Researcher: Which surface of the target does the binder cover? The target is a DNA binding domain-containing protein of the excisionase family, from Desulfuromonas thiophila, and the binder is a nanobody. Both chains are numbered sequentially from their first residue, so the nanobody positions don't follow an antibody numbering scheme.
Target sequence: MTHDRTTTTDPRTTAASLPPATIEPYVTAGDVAAFLGLPENSIYKLALRRQLPSYKLGKSRRFRLSEVAAVMAAGRVEGGADA
Starting nanobody: QVQLVESGGGLVQAGGSLRLSCAVSGRTSSILLTGWFRQAPGKEREFVAGILWSSRTTYVADSAKGRFTISRDNAKNSVYLQMDSLKPEDTALYYCAAMVLRGGYFSEPGSATSYWGQGTQVTVSS

In silico complex, binder last:
Amino acid sequence: MTHDRTTTTDPRTTAASLPPATIEPYVTAGDVAAFLGLPENSIYKLALRRQLPSYKLGKSRRFRLSEVAAVMAAGRVEGGADA
Amino acid sequence: QVQLVESGGGLVQAGGSLRLSCAVSGRTSSILLTGWFRQAPGKEREFVAGILWSSRTTYVADSAKGRFTISRDNAKNSVYLQMDSLKPEDTALYYCAAMVLRGGYFSEPGSATSYWGQGTQVTVSS
């Protein structure tokens, strides 16, 4: 892991990019991957496919644990548009 | 640091029940989420159930919904997986895992660490 500490948290945020309730700390893709026993790239792929909600904070992409757990419990979400 | 020790696995006939326990020790005040995963031979590890530490909201995988229940003992730092109506396809090595907050609230990305137990074998005979 590189030590790119561009920790600037100046995203172009709108109200739509923030969750309605923040009851727990947001975590990184690496944190999620370690917990799930998956490669980190798998977490980014889920986010890109919009199968796992994510939130941008500067250059960092964050995840809520409640949403991670819900997605995992539901198994593979069909994406709705497959039909 | 956090340590996780699973117990309660064993051999059971289909339709039977088992209760797995995960004893969590060490720096437990920073736990965010605990859960159970399983891995059968030749298959990828899969999520079974999870519980958010503070809110106690639970999540159970669709394959186990209605059959498995995750709970937490407030007096102990223990997490339980009650498994009912067991099927041969539930046969697997079951792992307890915890995500733990590292350092202060304003820590940089990667501020959490996950810990895993060594697993407990569940075998369901038909």

Modeller: It covers a mostly nonpolar patch of helices and nearby loops. The target's F35, L36 and L65 are at its centre, its A69, A70, M72 and A73 extend it on one side, and its P25 and V27 border it. The target's D31 and R62 add charge. The nanobody reaches this patch with all three CDRs and some framework residues, including F37, F47 and W116. Everything here, structures and binding effects alike, is predicted by computation; nothing has been measured.

Researcher: Start in CDR1. What does L33D do to the starting design?

Modeller: L33D is predicted to impair binding, so the starting design remains the incumbent. L33 rests against the target's F35. With D33 the model finds no binding arrangement it trusts, so no new contacts can be read. A likely reason is charge: an acidic side chain is a poor partner for an aromatic ring in a nonpolar patch.

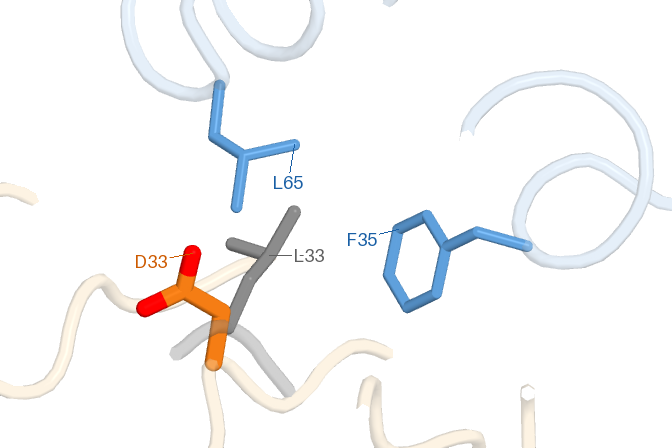
Close-up of L33D, with the old side chain in gray, the new one in orange and the target's F35 and L65 in blue. The close-ups each come from a single predicted structure, whose polar contacts are dashed; the text goes by what most predictions agree on, which may be fewer bonds.

Researcher: And Y59F, in CDR2? It removes only a hydroxyl.

Modeller: Predicted affinity stays about the same, and the incumbent keeps Y59. Y59 lies against the target's S66, A69 and A70, and F59 meets the same three residues. The ring probably does most of the work here, with the hydroxyl adding little.

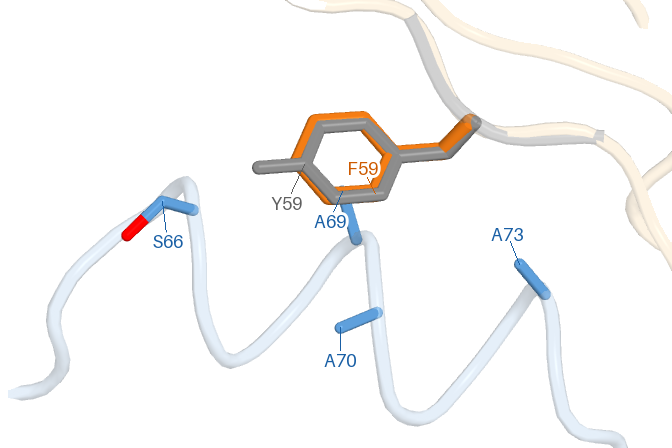
Close-up of Y59F beside the target's S66, A69, A70 and A73.

Researcher: G35I puts a branched side chain where CDR1 has none. How does that mutant fare?

Modeller: Predicted affinity falls, and G35 stays. G35 itself has no steady contact with the target, and the mutant gives no dependable pose. The added bulk may disturb the residues around it, though the contacts can't confirm that.

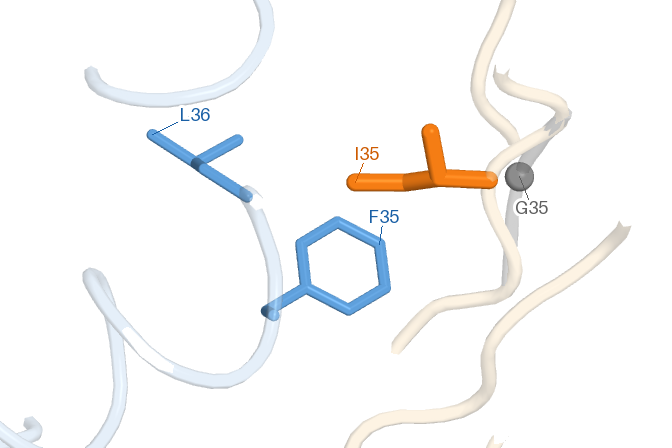
Close-up of G35I, with the target's F35 and L36 drawn.

Researcher: What about a larger side chain in CDR3, A112L?

Modeller: That mutation is predicted to impair binding, so A112 is retained. A112 sits against the target's D31, and once leucine replaces it the predicted complex is no longer reliable. Leucine is bulkier and just as nonpolar, which may suit a spot beside an acidic residue poorly.

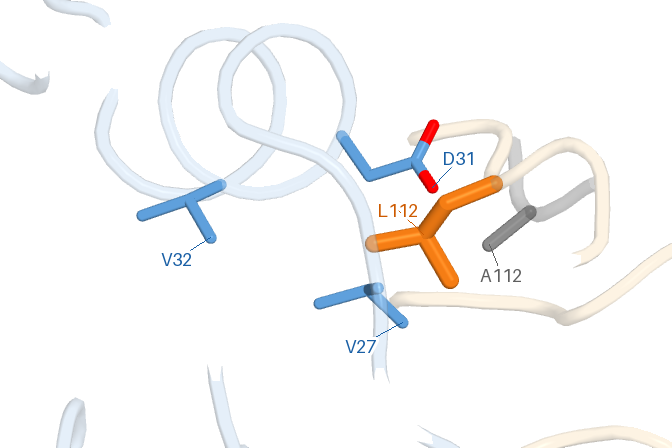
Close-up of A112L near the target's V27, D31 and V32.

Researcher: Back in CDR1, L32V trims a side chain slightly. Does it matter?

Modeller: Hardly: predicted affinity is about level with the incumbent, which keeps L32. Leucine and valine both touch the target's P25 and L65. The pose shifts, though. The binder's L101 picks up P25, while its W116 lets go of F35. Valine is also nonpolar, which probably explains why it can stand in for leucine.

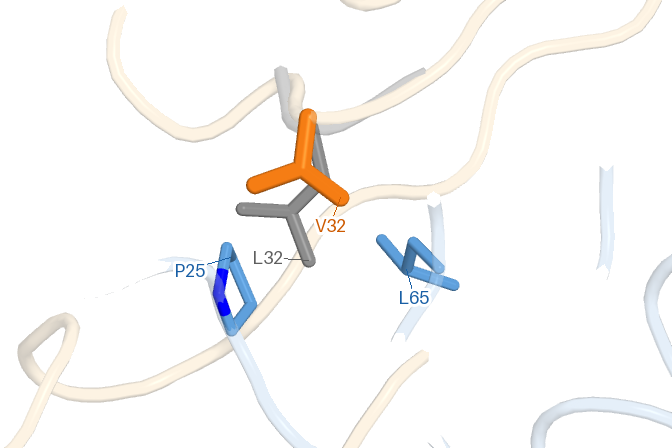
Close-up of L32V against the target's P25 and L65.

Researcher: E108W swaps a charged CDR3 residue for a large aromatic one. What is the outcome?

Modeller: No real change in predicted affinity, and E108 stays in the incumbent. E108 only grazes the target's R62. In a shifted pose, W108 only grazes I23. Neither side chain is well engaged, which fits the flat result.

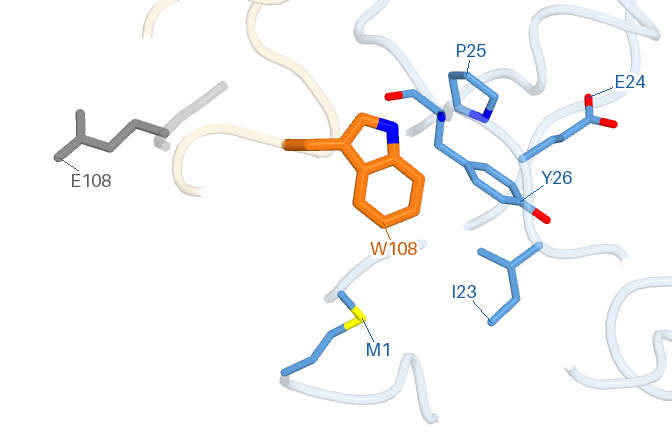
Close-up of E108W, with the target's M1, I23, E24, P25 and Y26 drawn.

Researcher: Next is S114M, late in CDR3.

Modeller: S114M is predicted to impair binding, and S114 is kept. The serine nestles against the target's A34 and F35, and its side chain hydrogen-bonds to the backbone of F35. The methionine mutant has no trustworthy pose. Methionine is longer and can't replace the hydroxyl's hydrogen bond, so size, the lost bond or both could be to blame.

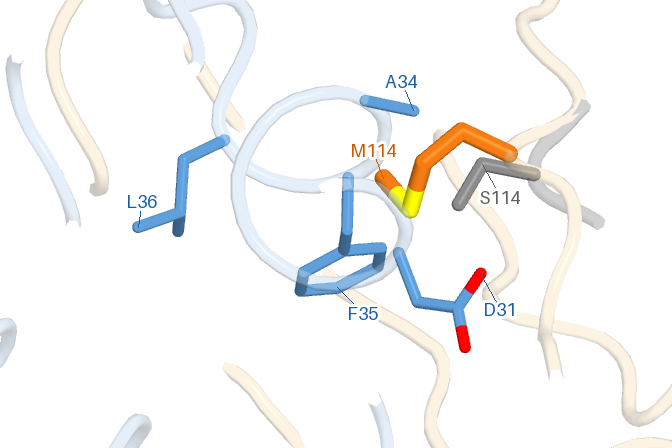
Close-up of S114M beside the target's D31, A34, F35 and L36.

Researcher: A98V adds a little nonpolar bulk in CDR3. Where does that land?

Modeller: A98V is predicted to improve binding and becomes part of the incumbent. The contacts don't show why: alanine and valine alike make only light contact with the target's F35. Valine's extra nonpolar surface may help, but that is a guess.

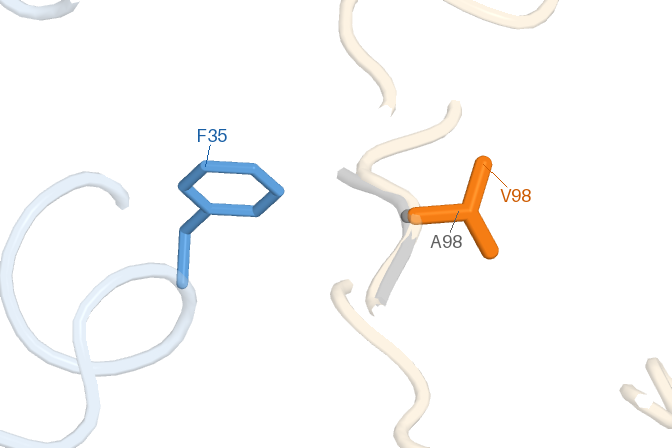
Close-up of A98V near the target's F35.

Researcher: With V98 in place, what happens with L32Y?

Modeller: Predicted affinity falls, so L32 stays alongside V98. The leucine still lies against the target's P25 and L65, but the tyrosine mutant yields no pose worth reading. Tyrosine is larger and carries a polar hydroxyl, and either could be a problem where valine is tolerated.

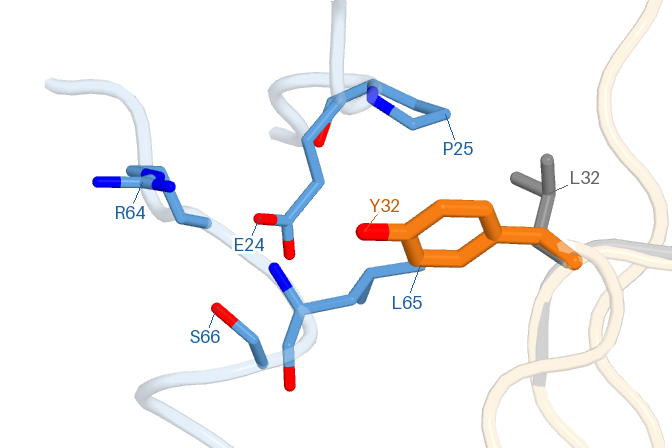
Close-up of L32Y, with the target's E24, P25, R64, L65 and S66 drawn.

Researcher: G110P changes the backbone as much as the side chain. What does it do in CDR3?

Modeller: It is predicted to impair binding severely, and G110 is kept. The glycine has only slight contact with the target's T28 and D31, so lost side-chain contacts can't account for much. With proline, the predicted placement falls apart. Glycine is the most flexible residue and proline the most rigid, so the loop may no longer take the shape it needs.

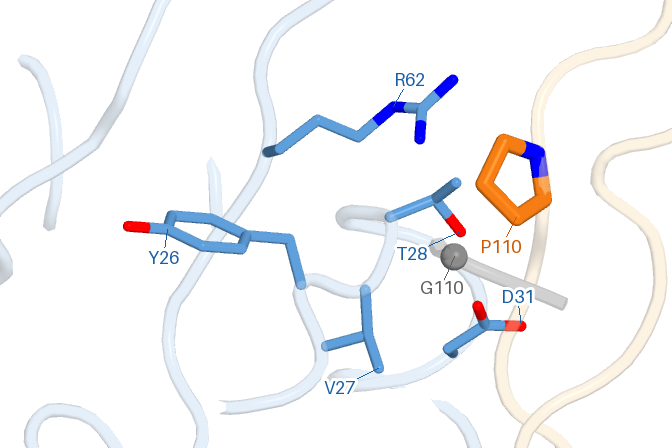
Close-up of G110P near the target's Y26, V27, T28, D31 and R62.

Researcher: And L52S, in CDR2?

Modeller: Predicted affinity falls sharply; the incumbent holds on to L52. L52 packs against the target's L65 and S66, and the serine mutant has no credible pose. Serine is smaller and polar, so it probably can't supply the nonpolar contact that leucine offers L65.

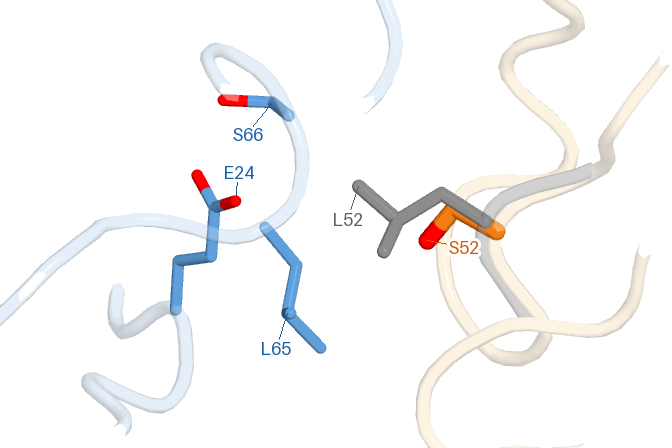
Close-up of L52S by the target's E24, L65 and S66.

Researcher: Position 33 again, this time with a nonpolar replacement: L33I.

Modeller: L33I is predicted to improve binding, and it joins V98 in the incumbent. Leucine and isoleucine both lean on the target's F35 and L65, so the list of contacts doesn't explain the gain. The two side chains are equally large but branch at different points, and the isoleucine shape may simply fit better.

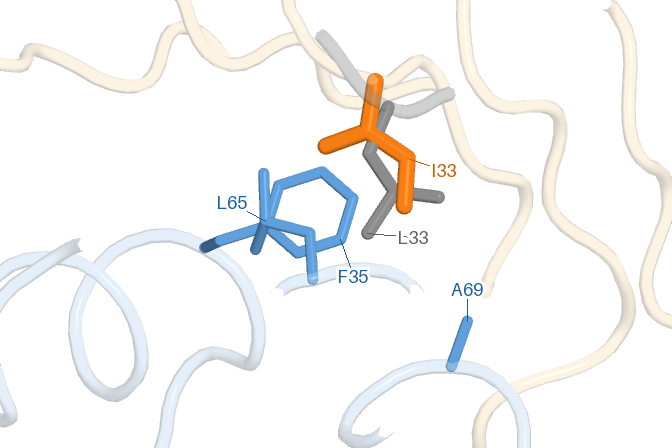
Close-up of L33I, with the target's F35, L65 and A69 drawn.

Researcher: F106E trades an aromatic CDR3 residue for an acidic one. What follows?

Modeller: Predicted affinity rises, so E106 is carried forward with V98 and I33. This one is surprising, because F106 rests on the target's Y26 while E106 has no steady contact at all. Elsewhere, the binder's D62 gains a contact with the target's A74. That is thin evidence, and the contacts leave the improvement largely unexplained.

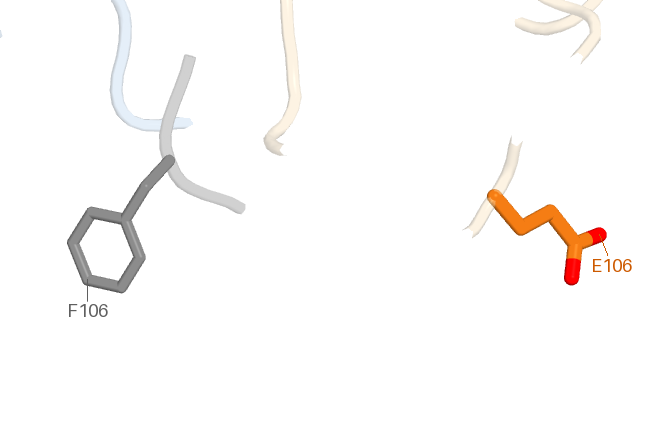
Close-up of F106E; no target residue is close enough to be drawn.

Researcher: What does L32P do against this incumbent?

Modeller: The mutant is predicted to impair binding, and L32 stays. Yet proline keeps the contacts with the target's P25 and L65, and the binder's L101 gains one with P25. Touching the right residues is evidently not enough in this prediction. Proline's rigidity may strain CDR1.

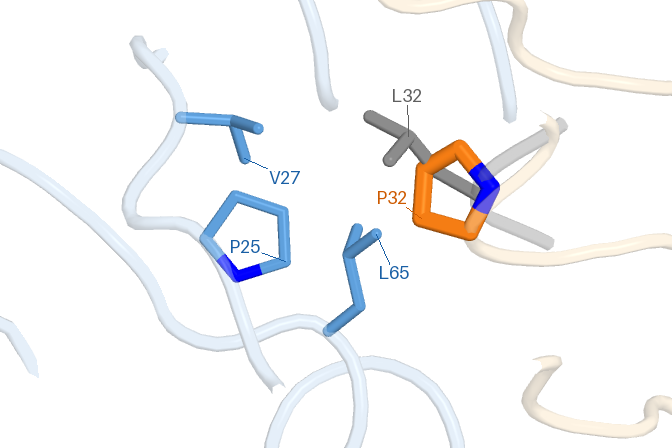
Close-up of L32P beside the target's P25, V27 and L65.

Researcher: S114W puts a very large side chain at position 114. How does it compare?

Modeller: Predicted affinity drops steeply, and the incumbent keeps S114. The serine packs against the target's A34 and F35; for the tryptophan mutant, the model can't settle on a pose. Tryptophan is nonpolar enough for the neighbourhood, so its size is the likelier obstacle.

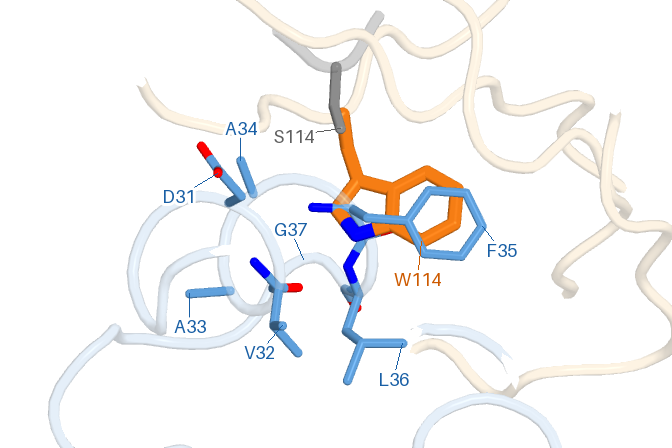
Close-up of S114W, with the target's D31, V32, A33, A34, F35, L36 and G37 drawn.

Researcher: Y59I keeps position 59 nonpolar but removes the ring. Is that enough?

Modeller: No, Y59I is predicted to impair binding, and Y59 remains. Tyrosine spans the target's S66, A69 and A70, whereas isoleucine keeps only A69. Since phenylalanine holds all three, the broad ring seems to be what matters.

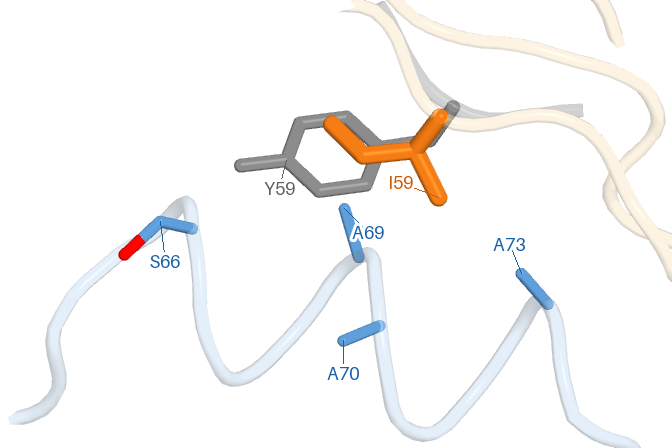
Close-up of Y59I against the target's S66, A69, A70 and A73.

Researcher: And S114R, which brings length and a positive charge?

Modeller: It is predicted to impair binding badly, so S114 is kept. Serine's contacts with the target's A34 and F35 give way to a model with no reliable pose. Arginine is long as well as charged, and its bulk alone could be the trouble, as with methionine and tryptophan.

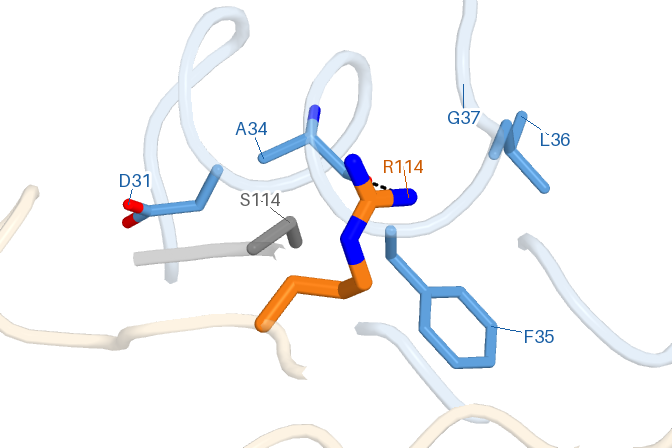
Close-up of S114R near the target's D31, A34, F35, L36 and G37.

Researcher: Which design is the overall best, then?

Modeller: The one carrying A98V, L33I and F106E. Its predicted affinity is far above the starting design's, although the model is only moderately confident in the interface.
Final nanobody: QVQLVESGGGLVQAGGSLRLSCAVSGRTSSILITGWFRQAPGKEREFVAGILWSSRTTYVADSAKGRFTISRDNAKNSVYLQMDSLKPEDTALYYCAVMVLRGGYESEPGSATSYWGQGTQVTVSS

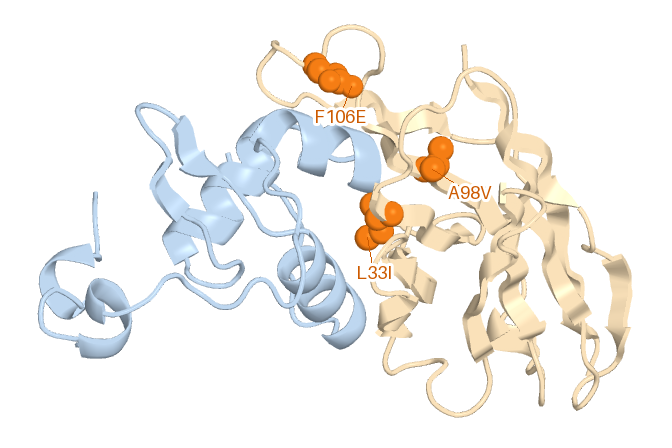
The whole final complex, with the target in pale blue, the binder in pale orange and the side chains that differ from the start as orange spheres.

Researcher: What does this target want from a binder?

Modeller: The predictions favor nonpolar side chains over the target's F35 and L65. At position 33, isoleucine does better than leucine, and aspartate does worse. L52 is best left alone, since serine there costs a great deal. Position 32 accepts leucine or valine, but not tyrosine or proline.

Position 59 calls for an aromatic ring to cover the target's S66, A69 and A70; tyrosine and phenylalanine serve about equally, and isoleucine falls short.

Near the target's D31, A34 and F35, small is safer. S114 loses out to methionine, tryptophan and arginine alike, and A112 to leucine. The glycines at 35 and 110 also look worth keeping, though each is tested with only one replacement.

Two gains carry less of a lesson. V98 and E106 are both predicted to help, but their own contacts don't say why, so they are better treated as findings at those positions than as general rules. And L32P is a caution: a mutant can keep its contacts and still be predicted to bind less well.